Interviewer: A glutamine on one of the target's helices meets both antibody chains in the starting model. The target is a NusA-like transcription termination signal-binding factor from Candidatus Diapherotrites, possibly a single domain.

Its sequence is: MKLDQSQIQLMNGLDKIANVMPRDCFVGDNSVVFLVHEEHMKKAIGKNGATIEKISKTLNKRVELFEYTKEPEKFFEKAFYRAKIEKVEIRETKNGKIALISADNTNKRIMLQNMGRLKKIKQLAKRNYEIGEVRIR

The starting antibody Fv is: VH: EVQLLESGGGLVQPGGSLRLSCAASGFSSYYYEESWVRQAPGKGLEWVSAINQEDGEIYYADSVKGRFTISRDNSKNTLYLQMNSLRDEDTAVYYCAKESTHEYIPPREDWGQGTLVTVSS VL: DIQMTQSPSSLSASVGDRVTITCQASQDVQKNLNWYQQRPGKAPKLLIFEATKLLTGVPSRFSGSGSGTDFTFTISSLQPEDIATYYCQQDVLYPWTFGQGTKLEIK

Predicted complex (target, then binder):
């Protein structure tokens, strides 16, 4: 995965404040997104959110943390934490990997109503798991 | 620690317009959702509109969609509700509220004391 | 929209009584269910979030239980200051919706 200079500066900033080196980061429309290894999530957040609030104030932007896992299935389950997912299936196709996420109608609406978060999840999945398409069915 | 003060209510004829303001004092957190909730006299609470801070998306109750517009001025730390084409059923006390929406930040909720809007012929 | 139905609509009880209010959602809201207290003439006050968790500073006589579609709010020993209207509210899907309220009075 290639990182540009602005991403490296943001990652170093998180490391300086939280003593956590993120796996990935990017700037969204209204936030900075960090992908953090699962064992470091509590450290990046801090007690009662103190660390993540400090990072947000320093960057003058909302900071969103996503948890990296070895298995992409677990990544999606954690990324869509408000929804009960029935199944995550990663399928190989001619055009790359596709994630198929199954849930009942209420939970599909939960995942789809926050389009900004969904966009960030798709971007992280592409960059970190080589998953080019996410389908919620 | 956050104080919310609504203003702009009053008496208006059906079809008229009003703009409500909610000025916040104290601090502003990046992890709060801002909303309007109303209560008709002698009735229950009805959520009206909100701005989701995660992506800036705006949501409306069906009863006000197309007539009301929520907005905010970050420089004044003020939330607005522009109410057009007012109807008798819009008569209510209007509250503004801020609610913590992040799973790892302790829950907090702050409400203003409300401002009365009366729509009457 | 998710409809929230509270029962009963009103309730009269004595100081010291155990009070129970129920709330039913028209769809699965998981644990995304809040309970509010509104004293006469005052703004609503959040008591319970995530169905069961008390907000800091809320007396321990208040409790909530349930998940999915069926929820219960309990006051273990009613106090005079608990005179209020109580609302459940789901915050899982927009629009957020409230129950119609339960007016609690002291005999």
């Amino acid at each position: 995965m290639k990182l540009d200079q602005s991403q490296i500066q943001l990652m170093n900033g998180l490391d300086k404040i939280a003593n956590v080196m993120p796996r990935d980061c990017f700037v969204g429309d209204n936030s900075v997104v960090f992908l953090v290894h699962e064992e470091h999530m509590k450290k990046a957040i801090g007690k009662n959110g103190a660390t993540i609030e400090k990072i947000s104030k320093t960057l003058n932007k909302r900071v969103e943390l996503f948890e990296y896992t070895k298995e992409p299935e677990k990544f999606f389950e954690k990324a869509f934490y408000r929804a009960k997912i029935e199944k995550v299936e990663i399928r190989e196709t001619k055009n790359g990997k596709i994630a198929l996420i199954s849930a009942d109608n209420t939970n599909k609406r939960i995942m789809l109503q926050n389009m900004g978060r969904l966009k960030k999840i798709k971007q992280l999945a592409k960059r970190n798991y080589e998953i080019g398409e996410v389908r919620i069915r | 620690e956050v104080q919310l003060l609504e203003s702009g209510g009053g008496l208006v004829q059906p079809g008229g317009s009003l703009r409500l303001s909610c000025a916040a004092s104290g601090f502003s957190s990046y992890y709060y959702e801002e909303s309007w909730v109303r209560q008709a006299p002698g009735k229950g609470l009805e959520w009206v509109s909100a701005i989701n801070q995660e992506d800036g998306e705006i949501y409306y109750a069906d009863s006000v969609k197309g007539r009301f517009t929520i907005s905010r001025d970050n420089s004044k730390n003020t939330l607005y509700l522009q109410m057009n084409s007012l109807r008798d059923e819009d008569t209510a006390v209007y509250y503004c509220a801020k609610e913590s929406t992040h799973e790892y930040i302790p829950p907090r909720e702050d409400w203003g004391q409300g401002t009365l809007v009366t729509v009457s012929s | 929209d998710i409809q929230m139905t509270q029962s009963p609509s009103s309730l009269s009880a004595s100081v010291g009584d155990r009070v129970t209010i129920t709330c039913q959602a028209s769809q699965d809201v998981q644990k995304n269910l809040n309970w509010y207290q509104q004293r006469p003439g005052k703004a609503p006050k959040l008591l319970i979030f995530e169905a069961t968790k008390l907000l800091t500073g809320v007396p321990s006589r208040f409790s909530g239980s349930g998940s999915g579609t069926d929820f219960t709010f309990t006051i273990s020993s009613l106090q005079p200051e608990d005179i209020a209207t109580y609302y459940c509210q789901q915050d899982v899907l927009y629009p957020w919706t409230f129950g119609q309220g339960t007016k609690l009075e002291i005999k």

How should I read the results?

Designer: Structures and outcomes alike are computed, not measured, and may be mistaken. That glutamine is Q113. Target residues have no prefix, while H: and L: mark the antibody's heavy and light chains, each numbered sequentially.

Interviewer: In CDR-L3, L:L93 packs against R109 and I110. Is binding preserved with L:L93D?

Designer: No, predicted binding falls sharply, and no reliable pose emerges. Aspartate might seem a partner for R109, but it probably cannot replace leucine's nonpolar packing.

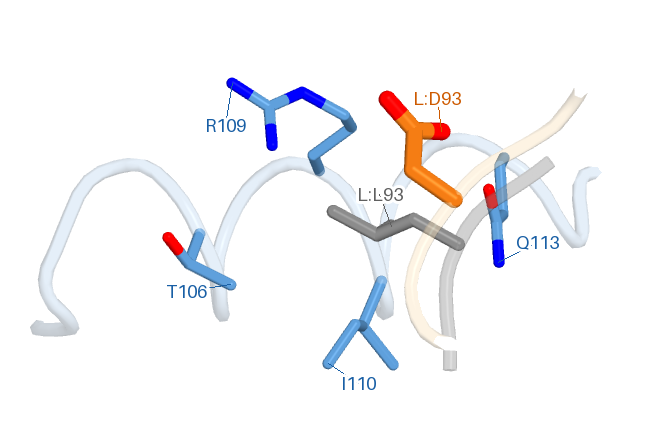
L:L93D near target T106, R109, I110 and Q113, with the old side chain gray, the new one orange and the target's residues blue. The close-ups each come from a single predicted structure, whose polar contacts are dashed; the text goes by what most predictions agree on, which may be fewer bonds.

Interviewer: H:I105, in CDR-H3, rests against E53. Would H:I105R help or hurt?

Designer: Hurt, according to the prediction. The arginine forms no salt bridge with E53 and only grazes I45, I52, V63 and E64. The pose shifts, and H:Y30 loses S56 and N60. A compact side chain may seat this loop better.

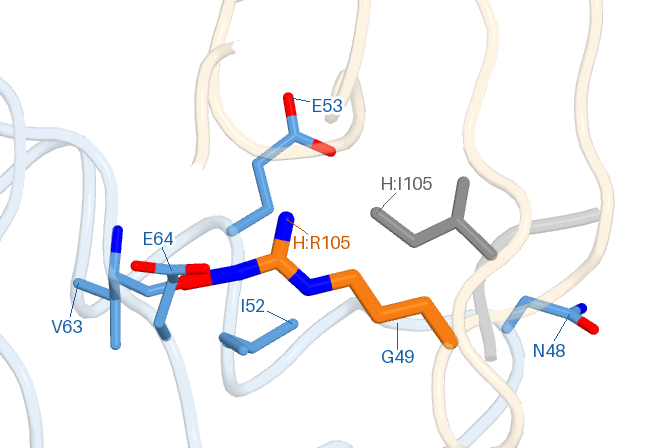
H:I105R near target N48, G49, I52, E53, V63 and E64.

Interviewer: L:V92 in CDR-L3 packs against I110, and its backbone hydrogen-bonds to Q113. Can I order L:V92H without worrying about losing binding?

Designer: No, expect a large drop. The complex cannot be modelled with confidence, so I can only infer that the ring is too bulky here.

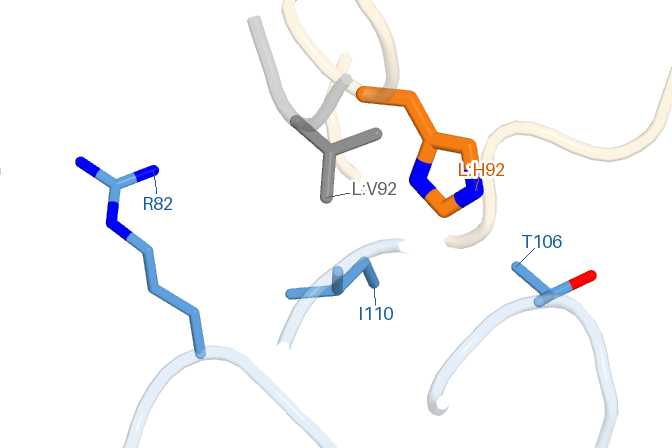
L:V92H near target R82, T106 and I110.

Interviewer: H:D55, in CDR-H2, lies against G116 and hydrogen-bonds to its backbone. Will the target be bound less tightly after H:D55S?

Designer: No, about equally tightly in the model. Serine only brushes N30, N114 and G116, while H:R108 gains a salt bridge with E53. The aspartate's bond seems dispensable.

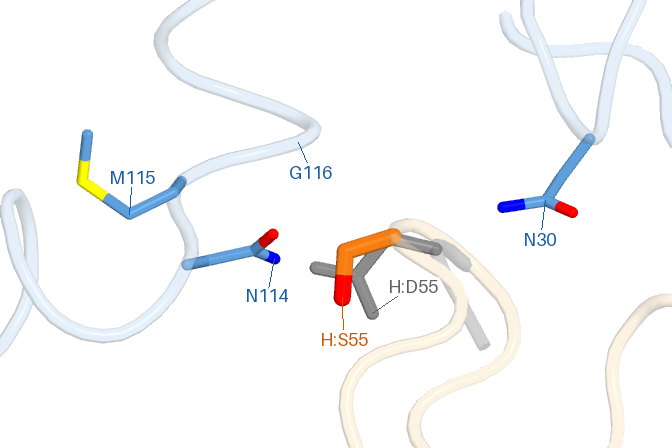
H:D55S near target N30, N114, M115 and G116.

Interviewer: Is it true that H:D55Y, replacing that same G116 partner, would leave binding unaffected?

Designer: Yes, predicted binding is essentially unaffected. Tyrosine settles against N114 and R117 in a shifted pose, and H:Y30 trades N60 and K61 for I52. The position appears to tolerate very different sizes, so I keep the aspartate.

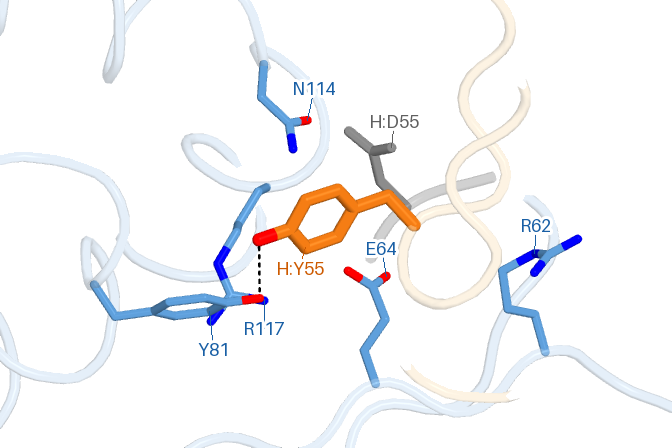
H:D55Y near target R62, E64, Y81, N114 and R117, with the old binder laid onto the new pose.

Interviewer: Back to the leucine against R109 and I110. Does L:L93Q weaken or strengthen the association?

Designer: It greatly weakens the predicted association, leaving no dependable pose. Glutamine is neutral, so charge alone is unlikely to explain the aspartate result. Polar side chains seem ill suited to this patch.

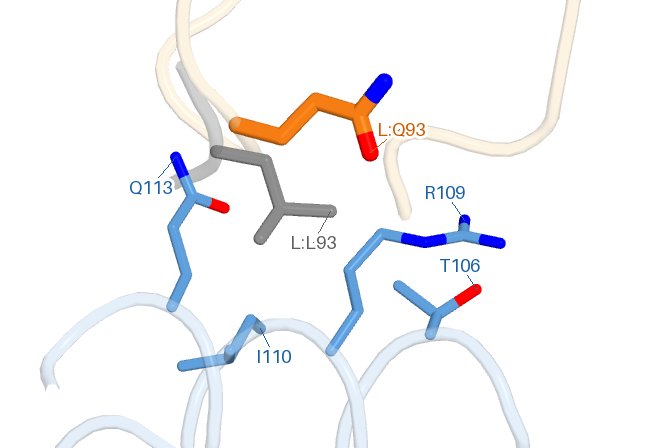
L:L93Q near target T106, R109, I110 and Q113.

Interviewer: Is binding preserved when H:I105N replaces the isoleucine resting on E53?

Designer: No, it's reduced in the model. Asparagine makes only glancing contact with I45, N48 and G49, and H:Y30 again loses S56 and N60. Both long and short polar replacements fare worse, suggesting that isoleucine's hydrophobic bulk matters.

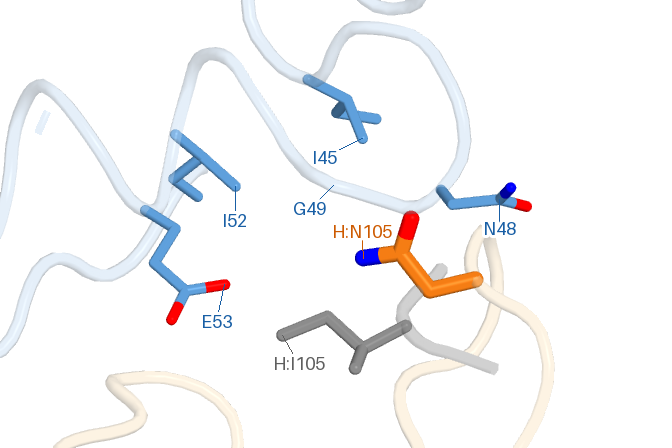
H:I105N near target I45, N48, G49, I52 and E53.

Interviewer: H:S29, in CDR-H1, hardly reaches E53. Would H:S29G help or hurt?

Designer: Neither, really, by prediction. Glycine skims N48, G49 and E53. The pose moves, bringing H:D55 and H:E57 to N114 and taking H:Y30 from S56 and N60 to I52. The serine probably contributes little.

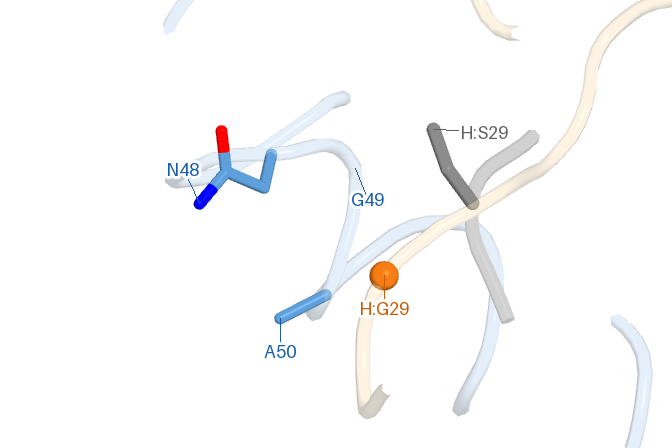
H:S29G near target N48, G49 and A50, with the old binder laid onto the new pose.

Interviewer: Can I order H:S29N, at that same light contact with E53, without losing binding?

Designer: Yes, binding is expected to hold steady. Asparagine just brushes K61 and R62. H:Y104 gains a hydrogen bond to E67, and H:Y30 lets go of N60 and K61, so losing N60 isn't necessarily costly. The starting sequence remains the best design so far.

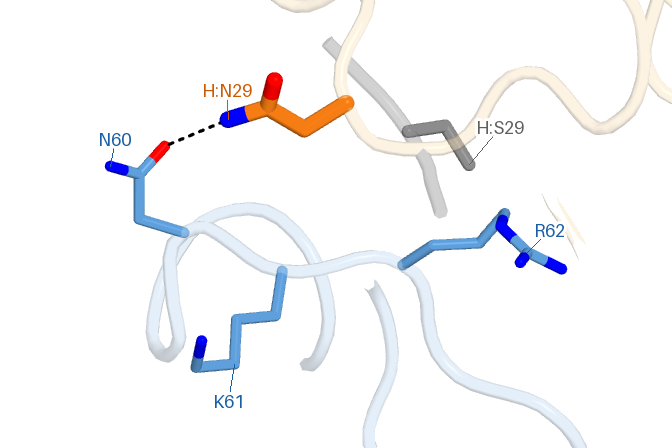
H:S29N near target N60, K61 and R62, with the old binder laid onto the new pose.

Interviewer: H:Y59, in CDR-H2, hydrogen-bonds to the backbone of Q113. Will the target be bound less tightly after H:Y59F?

Designer: No, more tightly, the prediction says, and this becomes the best design so far. Without the hydroxyl, the ring scarcely meets Q113. However, H:E57 now packs against M115 and hydrogen-bonds to its backbone, and L:D28 no longer sits near the like-charged D104. The benefit probably comes from those indirect changes.

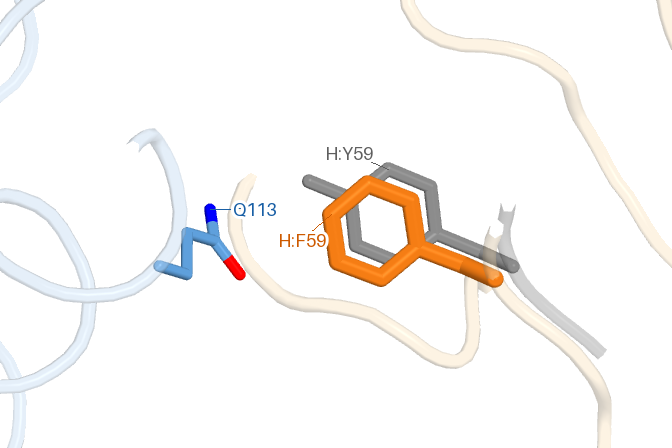
H:Y59F beside target Q113.

Interviewer: With H:Y59F carried forward, L:L93 still lies against R109 and I110. Is it true that L:L93M would leave binding unaffected?

Designer: No, modelled binding drops. Methionine packs against R109 and Q113 but misses I110, and the pose shifts, pulling H:Y30 off N60 and K61. Being nonpolar is apparently not enough, and leucine's branched shape may be what fits I110.

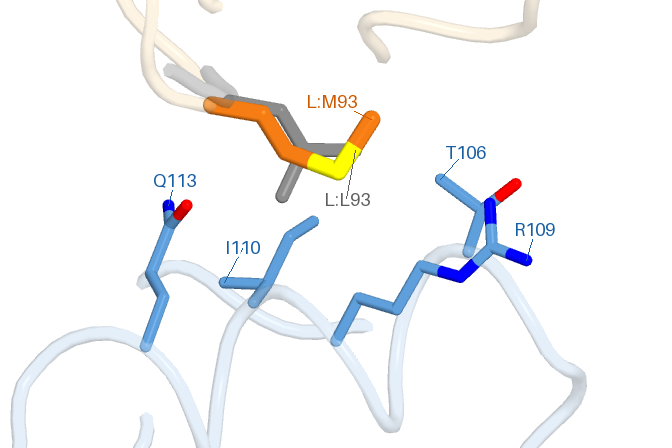
L:L93M near target T106, R109, I110 and Q113.

Interviewer: L:L93G removes that side chain from R109 and I110 altogether. Does it weaken or strengthen the association?

Designer: It weakens it in the prediction. Glycine makes only faint contact with R109 and Q113. The backbone of L:D28 gains a bond to T106, but L:V92 loses its bond to Q113. Leucine plausibly steadies the loop as well as covering I110, and it stays.

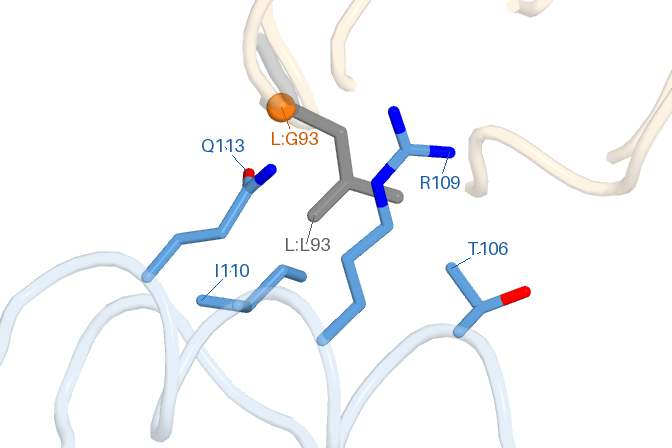
L:L93G near target T106, R109, I110 and Q113.

Interviewer: H:Y31, in CDR-H1, now packs against I52, E53, S56, R62 and V63, and hydrogen-bonds to the V63 backbone. Is binding preserved with H:Y31D?

Designer: Preserved and improved, as computed, so this step gives the best design so far. Aspartate only grazes R62. H:E54 gives up its salt bridge with R117 and its packing against the like-charged E64, and forms salt bridges with R62 and K120. Removing the ring may let the neighbouring loops fit better, since aspartate's own contacts don't explain the gain.

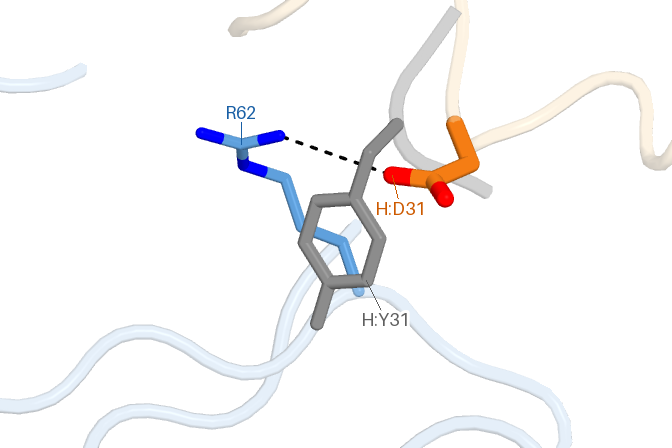
H:Y31D beside target R62, with the old binder laid onto the new pose.

Interviewer: On that design, L:V92 still packs against I110 and bonds to Q113 through its backbone. Would L:V92S help or hurt?

Designer: Neither, in the model, so valine stays. Serine loses the I110 packing but keeps the backbone bond. Taken with histidine, this suggests that staying small matters more here than being hydrophobic.

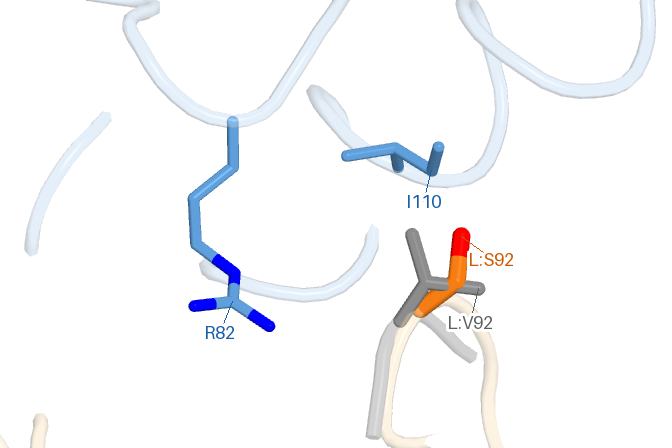
L:V92S near target R82 and I110.

Interviewer: Which design is best overall?

Designer: The one carrying H:Y31D/H:Y59F. Its predicted binding is far better than the start's, and its interface is modelled with confidence.

Its sequence is: VH: EVQLLESGGGLVQPGGSLRLSCAASGFSSYDYEESWVRQAPGKGLEWVSAINQEDGEIFYADSVKGRFTISRDNSKNTLYLQMNSLRDEDTAVYYCAKESTHEYIPPREDWGQGTLVTVSS VL: DIQMTQSPSSLSASVGDRVTITCQASQDVQKNLNWYQQRPGKAPKLLIFEATKLLTGVPSRFSGSGSGTDFTFTISSLQPEDIATYYCQQDVLYPWTFGQGTKLEIK

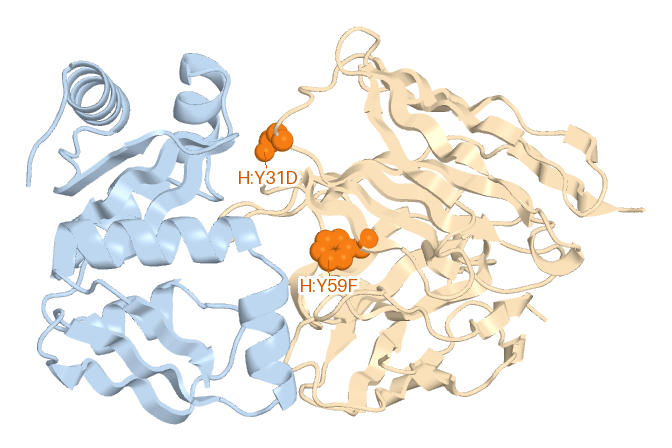
The whole final complex, with the target pale blue, the binder pale orange and the side chains that differ from the start as orange spheres.

Interviewer: What does this target want from a binder?

Designer: The predictions favor leucine at L:93 against R109 and I110, and a small residue at L:92, whose backbone joins that of L:Y94 in bonding to Q113. They favor isoleucine at H:105, which in the final model covers G49, I52 and E53. Nearby, H:Y104 packs against M41, I45 and I52, and H:H102 takes over the bond to the V63 backbone.

Acidic side chains meet the target's basic ones: H:E54 pairs with R62 and K120, H:E103 with R117, and L:D28 with K84, though none of these positions is varied directly. Aspartate at H:31 and phenylalanine at H:59 are preferred to tyrosine, apparently by letting other residues engage, while H:29 and H:55 tolerate the replacements tried. The predictions argue against polar residues at L:93 or H:105, methionine or glycine at L:93, and a bulky ring at L:92.